User: The target is the ATP synthase epsilon chain from Desulfurobacterium: MAVKKGLHTVDLKIASLTGKHFGGKAKEVYVDMDDSMIGVLPAHQPEFYKFNAASVSFINENGEEEKYYVYDGFLEIEQDQVLVAVKDIYKPGEITVDEVKEEIKSMEKEIESLPEEEVDKKRKLEEELEKKKVLLQKLMFS

The starting design is a 70-residue minibinder: MLKVKYDENGKLQFVLDAEDLNSEVSDVSDFSSDEFAVEQDGDYIVIMAKEDADLSAIAEAAPAIRAKRR

In silico complex, binder last:
């Protein structure tokens, strides 16, 4: 298709604190977050979302679907650029439902073992626990 | 748009152009917190997450560091 050109892709970057990252062009990007899912096509309006966990799926330049699970970060969209900045990234199979369930169980045990007066530490751990629970939901259902 | 890069040690950096700095900001390090450090490196403002940081805190801070857009 020699005449097809112009803005038919977005520049997707997924960057993590662990050093795992992705950079590439995508025809469509879908981000399924805590309570909302958005589809990003070229010329998408500027937007910003905070999330505990998400699945990021997209159609690459070869027309193939790719998928990543991302943990604890944000999504920023501007012009034809999509930034997903997160603590960590997983390909399908890199982290399992059972592994995340065990992490949740360990965190619940740690919270239960904290002295009652450790209110701030307990609150922060409960916030981290919620993030793991959302990650579990995305691994199971997204 | 907030940009990202990795430093020579593989650490993730969030980057803003220093020319985009909000004119009301006298010292970018005033935006540093328990979650992240903010420094100016020549023409760039660099934001680095601290261990176990809430990355959304960086995104929430960036508009105040930059010149406002209307």
């Amino acid at each position: 298709m020699a005449v097809k050109k112009g803005l038919h892709t977005v520049d997707l970057k997924i960057a993590s604190l662990t050093g795992k990252h992705f950079g590439g062009k995508a025809k469509e990007v879908y981000v399924d977050m805590d309570d909302s899912m958005i589809g990003v096509l070229p010329a998408h309006q500027p937007e910003f979302y905070k999330f505990n966990a998400a699945s990021v799926s997209f159609i690459n330049e070869n027309g193939e679907e790719e998928k990543y699970y991302v943990y604890d970060g944000f999504l920023e969209i501007e012009q034809d650029q999509v930034l997903v900045a997160v603590k960590d990234i997983y390909k399908p199979g890199e982290i399992t439902v059972d592994e995340v369930k065990e992490e949740i169980k360990s965190m619940e045990k740690e919270i239960e073992s904290l002295p009652e007066e450790e209110v701030d530490k307990k609150r922060k751990l409960e916030e981290e626990l919620e993030k793991k629970k959302v990650l579990l939901q995305k691994l199971m259902f997204s | 748009m907030l940009k990202v890069k990795y430093d020579e040690n593989g650490k993730l950096q969030f980057v803003l152009d220093a020319e985009d700095l909000n004119s009301e900001v006298s010292d970018v390090s005033d935006f540093s917190s328990d979650e992240f450090a903010v420094e100016q490196d020549g023409d760039y403002i660099v934001i680095m997450a601290k261990e176990d940081a809430d990355l959304s805190a960086i995104a929430e801070a960036a508009p105040a560091i930059r010149a406002k857009r209307r």

Where does it sit?

Advisor: Mostly on the target's strands. The binder's M1 and L2 run along target E76 to E78, while its V4, Y6, L12 and F14 cover a surface that includes target A15, L17, F74, L83 and A85. A binder helix beginning at L55 lies near target F48, K50 and K87. Every structure and binding effect here is a computer prediction, with nothing measured.

User: What does F14L do to the binder?

Advisor: F14, on the second strand, rests against target F74 and A85. The mutation brings a predicted loss. Leucine keeps F74 but no longer reaches A85, and binder Y6 and L12 shed some contacts, so the smaller side chain may fill this hydrophobic space less well. The starting design remains the running best.

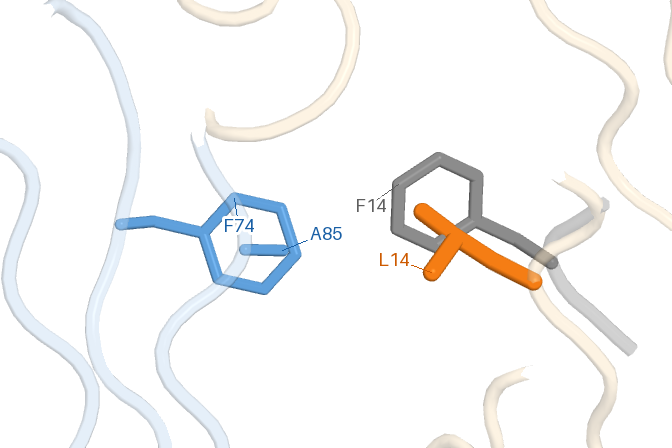
F14L beside target F74 and A85, with the old side chain gray, the new one orange and target residues blue. Throughout, dashed lines are the polar contacts of just the one model drawn; the text counts only contacts that most of the models share.

User: And L12Y, on the same strand?

Advisor: L12 lies against target A15, S16 and L17. With tyrosine the design underperforms badly in silico and has no reliable placement on the target. A bulky ring with a hydroxyl may not fit where leucine does.

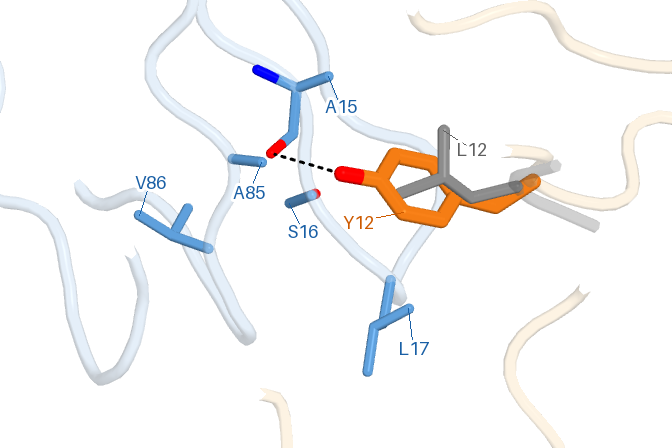
L12Y with target A15, S16, L17, A85 and V86.

User: How about L2Q together with E60D?

Advisor: L2 contacts target F74 and makes a backbone hydrogen bond to E76, while E60, in the helix, only grazes target K50. The pair gives a large predicted loss, leaving the binding mode uncertain. Putting a polar amide next to F74 is the likelier cause, though the two effects can't be separated.

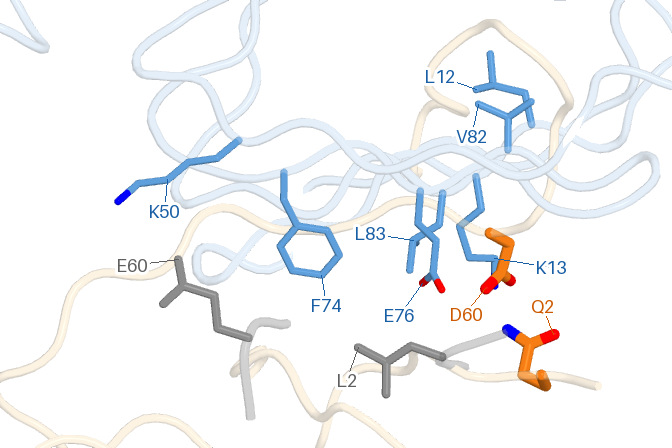
L2Q and E60D overlaid on the earlier pose, near target K50, F74, E76 and L83.

User: What happens with A53S?

Advisor: A53 sits in the loop before the helix, its backbone hydrogen-bonded to target K87. Serine causes a large predicted loss, and no dependable pose emerges. Since serine could make the same backbone bond, the contacts don't explain this.

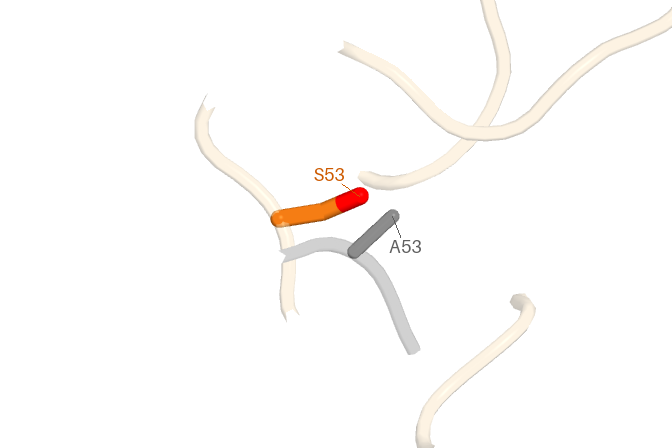
A53S overlaid on the earlier pose, with no target residue close enough to draw.

User: Suppose M1F and L55F go in together.

Advisor: M1 nestles among target E76, E78, Q81, V82 and L83, with a backbone hydrogen bond to E78. L55 meets target L17, F74, V86 and K87. This design underperforms by a wide margin in silico and adopts a different pose. F1 moves to target F48, its backbone bonding to E76, and F55 has no lasting contact. Rigid rings may be too bulky at either position or both.

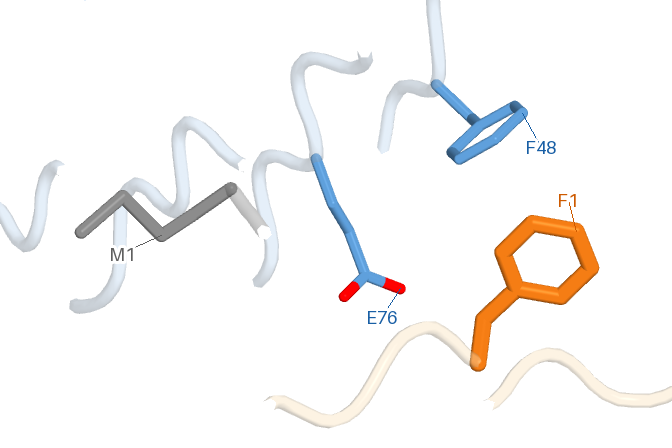
M1F with target F48 and E76, the old binder overlaid on the new pose.

User: What about F14W?

Advisor: This again replaces the phenylalanine touching target F74 and A85, and the result is a large predicted loss. Tryptophan retains A85 but gives up F74. Leucine kept F74 and cost less, which suggests F74 is the more valuable partner.

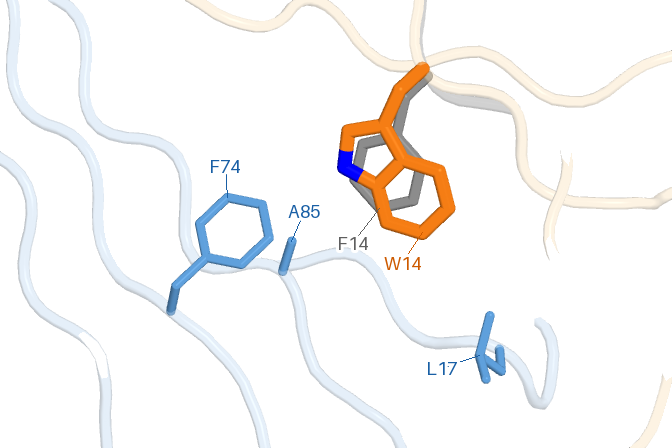
F14W with target L17, F74 and A85.

User: How does Y6E with A53S fare?

Advisor: Y6, on the first strand, hydrogen-bonds to the backbone of target S16 and lies over G19 and H21; A53 has its backbone bond to K87. The design falls to a large predicted loss, with no trustworthy pose. Glutamate lacks the ring's flat surface, but A53S alone does similar damage, so this says little about Y6.

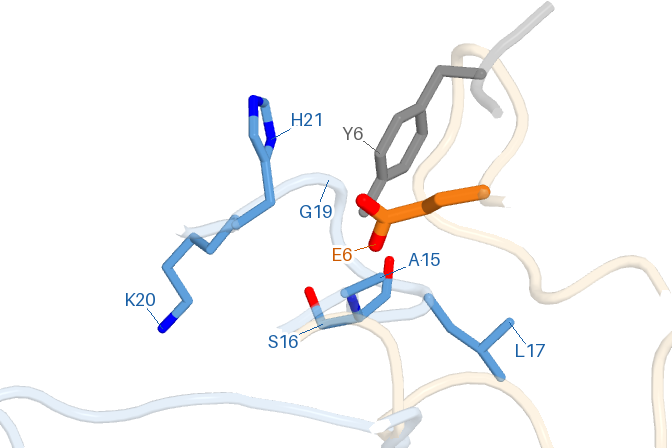
Y6E overlaid on the earlier pose, near target S16, G19 and H21.

User: And L55M?

Advisor: L55 starts the helix, against target L17, F74, V86 and K87. Methionine delivers a predicted gain, making this the running best. It keeps those partners and adds target D72, G73 and A85, probably because a longer, unbranched side chain can follow the surface more closely. Binder P63 also meets target F48. A salt bridge forms between binder D54 and target K131, but it appeared with F14L too, so it is unlikely to explain the gain alone.

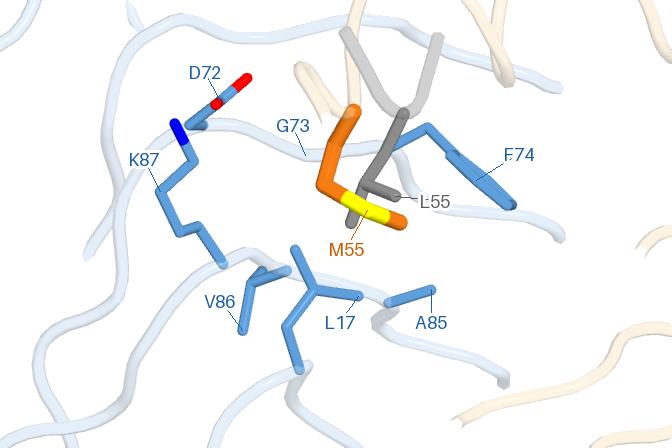
L55M with target L17, D72, G73, F74, A85, V86 and K87.

User: With M55 in place, what does M1H do?

Advisor: M1 still lies among target E76, E78 and Q81 to L83. Histidine underperforms severely in silico, and the binder's position becomes uncertain. A short, polar ring probably can't copy methionine's fit against V82 and L83.

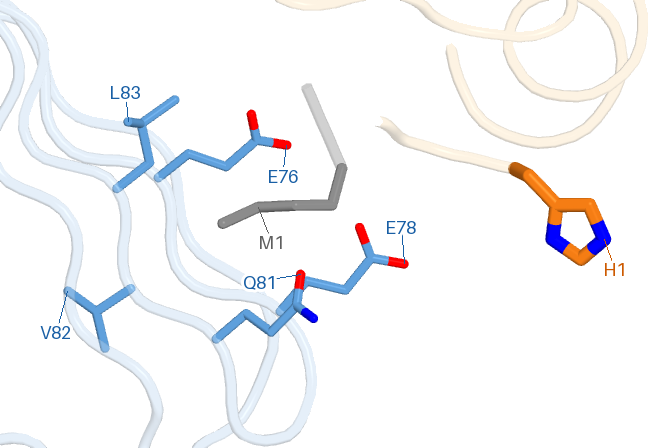
M1H overlaid on the earlier pose, near target E76, E78, Q81, V82 and L83.

User: What of M55S plus A59Q?

Advisor: M55 spans the patch from target L17 to K87, and A59, one helical turn along, touches target F48, K50 and F74. A large predicted loss follows, without a convincing pose. Serine would leave the patch unfilled and glutamine might crowd the aromatic rings; either could be responsible.

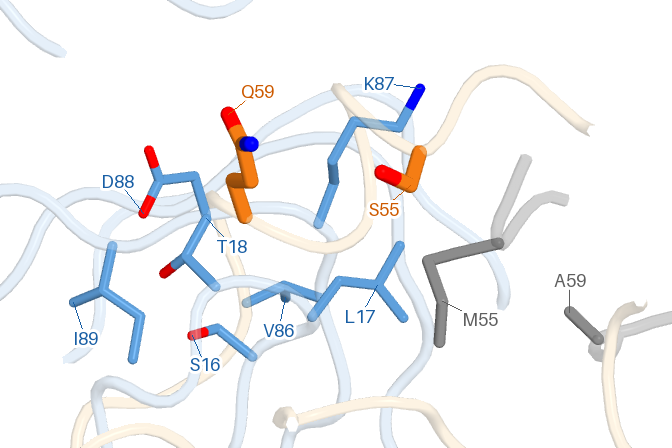
M55S and A59Q overlaid on the earlier pose, near target L17, V86 and K87.

User: And F14L combined with S56G?

Advisor: F14 contacts target F74 and A85, and S56, in the helix, hydrogen-bonds to target K50. The combination outperforms the running best in silico and replaces it. L14 keeps only F74, the G56 backbone bonds to target D72, and binder E60 now lies against K50, although M55 loses F74. Glycine may let the helix settle closer. F14L alone was unfavorable in the starting design, but neither mutation is tested singly alongside M55, so the gain belongs to the pair.

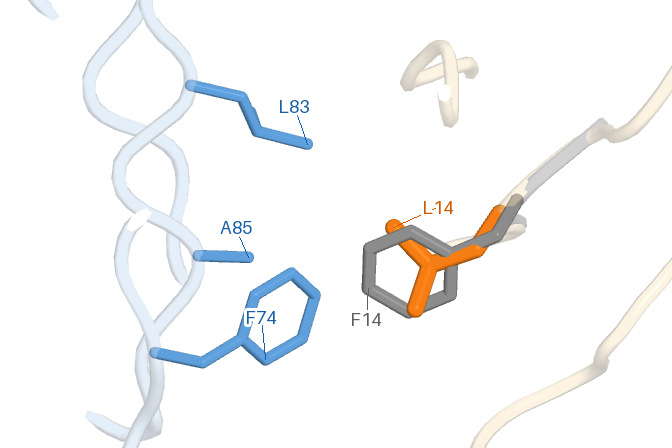
F14L with target F74, L83 and A85.

User: What does K68Y do to that design?

Advisor: K68, in the binder's tail, has no persistent contact with the target. Tyrosine gives a predicted loss. It makes no lasting contact either, so the interface offers no clear reason.

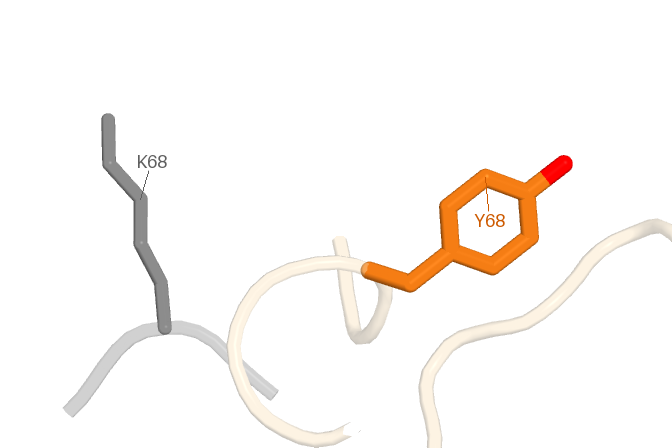
K68Y with the old binder overlaid on the new pose and no target residue close enough to draw.

User: How about A53W?

Advisor: In the running best, A53 just brushes target L17, D72 and K87. The predicted loss is large, and no pose can be trusted. Since even serine was unfavorable here, bulk can't be the whole story; the loop may depend on alanine for its shape.

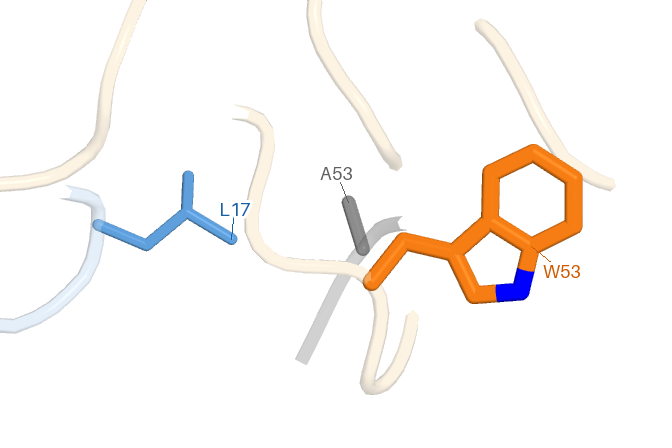
A53W overlaid on the earlier pose, near target L17.

User: What if M1E is paired with D54L?

Advisor: M1 occupies its site beside target E76 and E78. D54, in the loop, forms a salt bridge with target K131 but is also near the like charges of D72 and E128. In silico the pair underperforms heavily, with no well-defined pose. Leucine would remove both repulsion and salt bridge, while E1 would bring an acid toward two others. This design alone can't divide the blame.

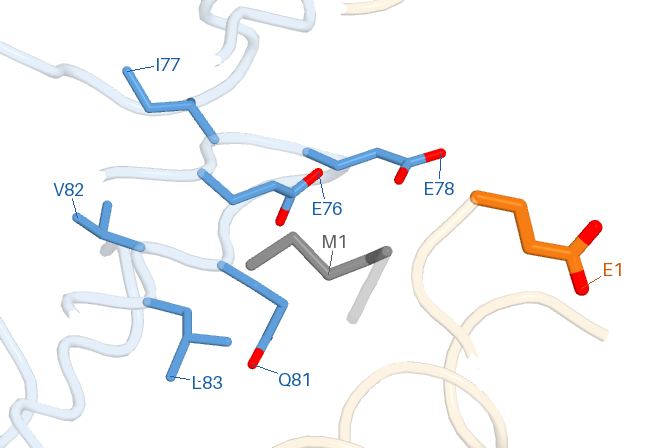
M1E with target E76, I77, E78, Q81, V82 and L83.

User: And E51P with P63M?

Advisor: Neither E51, in the loop, nor P63, in the helix, holds a regular target contact in the running best. The prediction is essentially unchanged, so the mutations aren't carried forward. M63 reaches target F48, P51 skims L17, and M55 regains G73 and F74, but the bond from G56 to D72 disappears. These changes may cancel out.

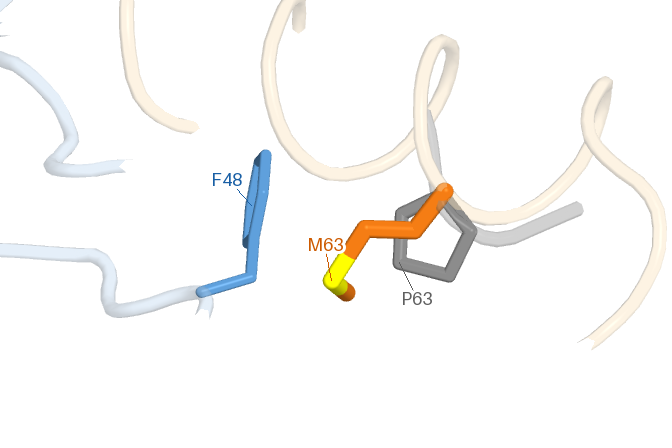
P63M with target F48.

User: What does M1T do?

Advisor: It replaces the methionine that touches target E76, E78, Q81, V82 and L83. The outcome is a large predicted loss. The pose shifts: T1 keeps only E76, binder L2 moves onto L83, and E60 no longer rests on K50. Threonine appears too short to hold this end of the binder in place.

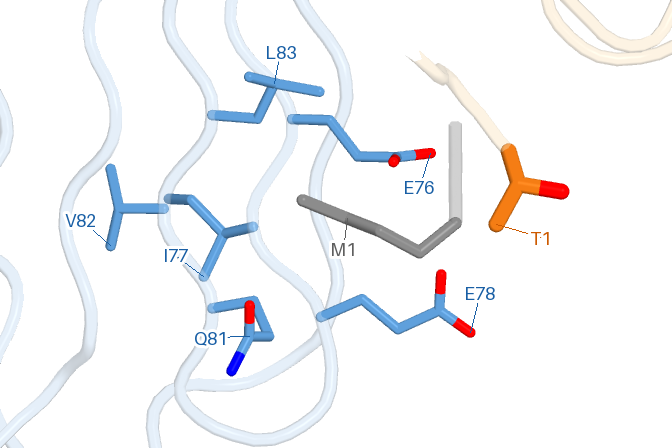
M1T with target E76, I77, E78, Q81, V82 and L83.

User: And M1E by itself?

Advisor: The same methionine contacts are at stake, with D54 retained. The design underperforms sharply in silico and lacks a credible pose. Trading a nonpolar chain for a charge near target E76 and E78 seems sufficient to account for the earlier double mutant, leaving the effect of D54L unknown.

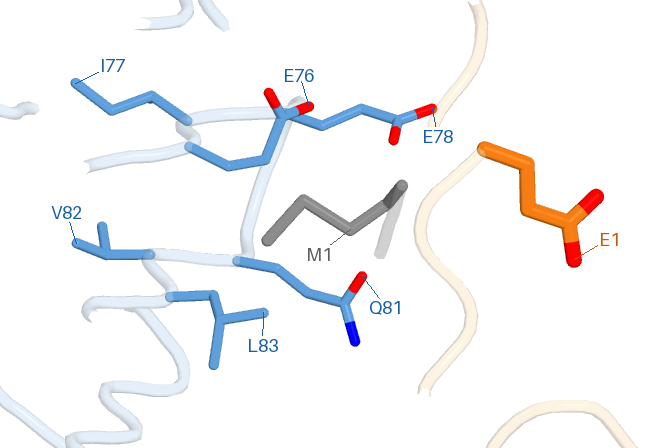
M1E on its own, with target E76, E78, Q81, V82 and L83.

User: What about M1N with E60T?

Advisor: M1 fills its usual site, and E60 lies against target K50 and forms a salt bridge with it. Together the mutations bring a large predicted loss and an unresolved pose. Asparagine is short and polar, and threonine can't form the salt bridge. The other results at position 1 make M1N a likely contributor, but it isn't isolated.

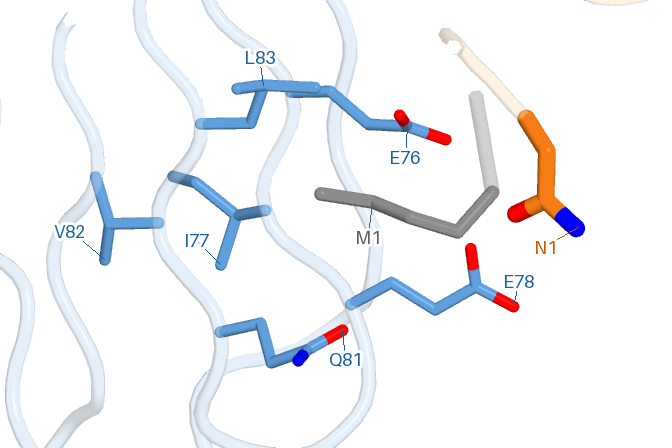
M1N with target E76, I77, E78, Q81, V82 and L83.

User: Which design is best overall?

Advisor: The one carrying F14L, L55M and S56G. It shows a large predicted gain over the start, and its interface is modelled with confidence: MLKVKYDENGKLQLVLDAEDLNSEVSDVSDFSSDEFAVEQDGDYIVIMAKEDADMGAIAEAAPAIRAKRR

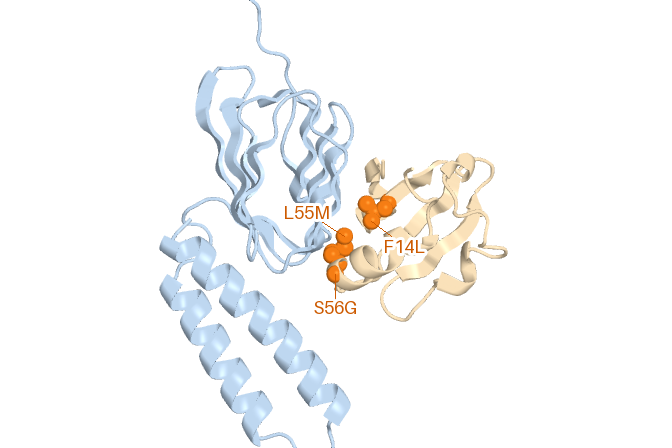
The final complex, target pale blue and binder pale orange, with side chains that differ from the start as orange spheres.

User: So what does this target want from a binder?

Advisor: The predictions favor long, flexible, nonpolar side chains at two anchors. Binder M1 fits between target E76, E78, Q81, V82 and L83, and every design replacing it shows a large predicted loss. M55 covers target L17, D72 and A85 to K87, and is the only single mutation with a predicted gain.

Between them, the favored design has moderately sized hydrophobic residues: L2 and L14 against target F74, and L12 against L17. Leucine at 14 is supported only together with M55 and G56. Small residues suit the loop and helix, namely A53, G56 and A59, though only position 53 is tested alone.

Polar contacts surround this core, including binder Y6 with target S16, D52 with K87, D54 with K131, E60 with K50 and R66 with E76, but their individual worth is untested. The predictions argue against polar or charged replacements for M1, larger rings at 12 and 14, and serine or tryptophan at 53.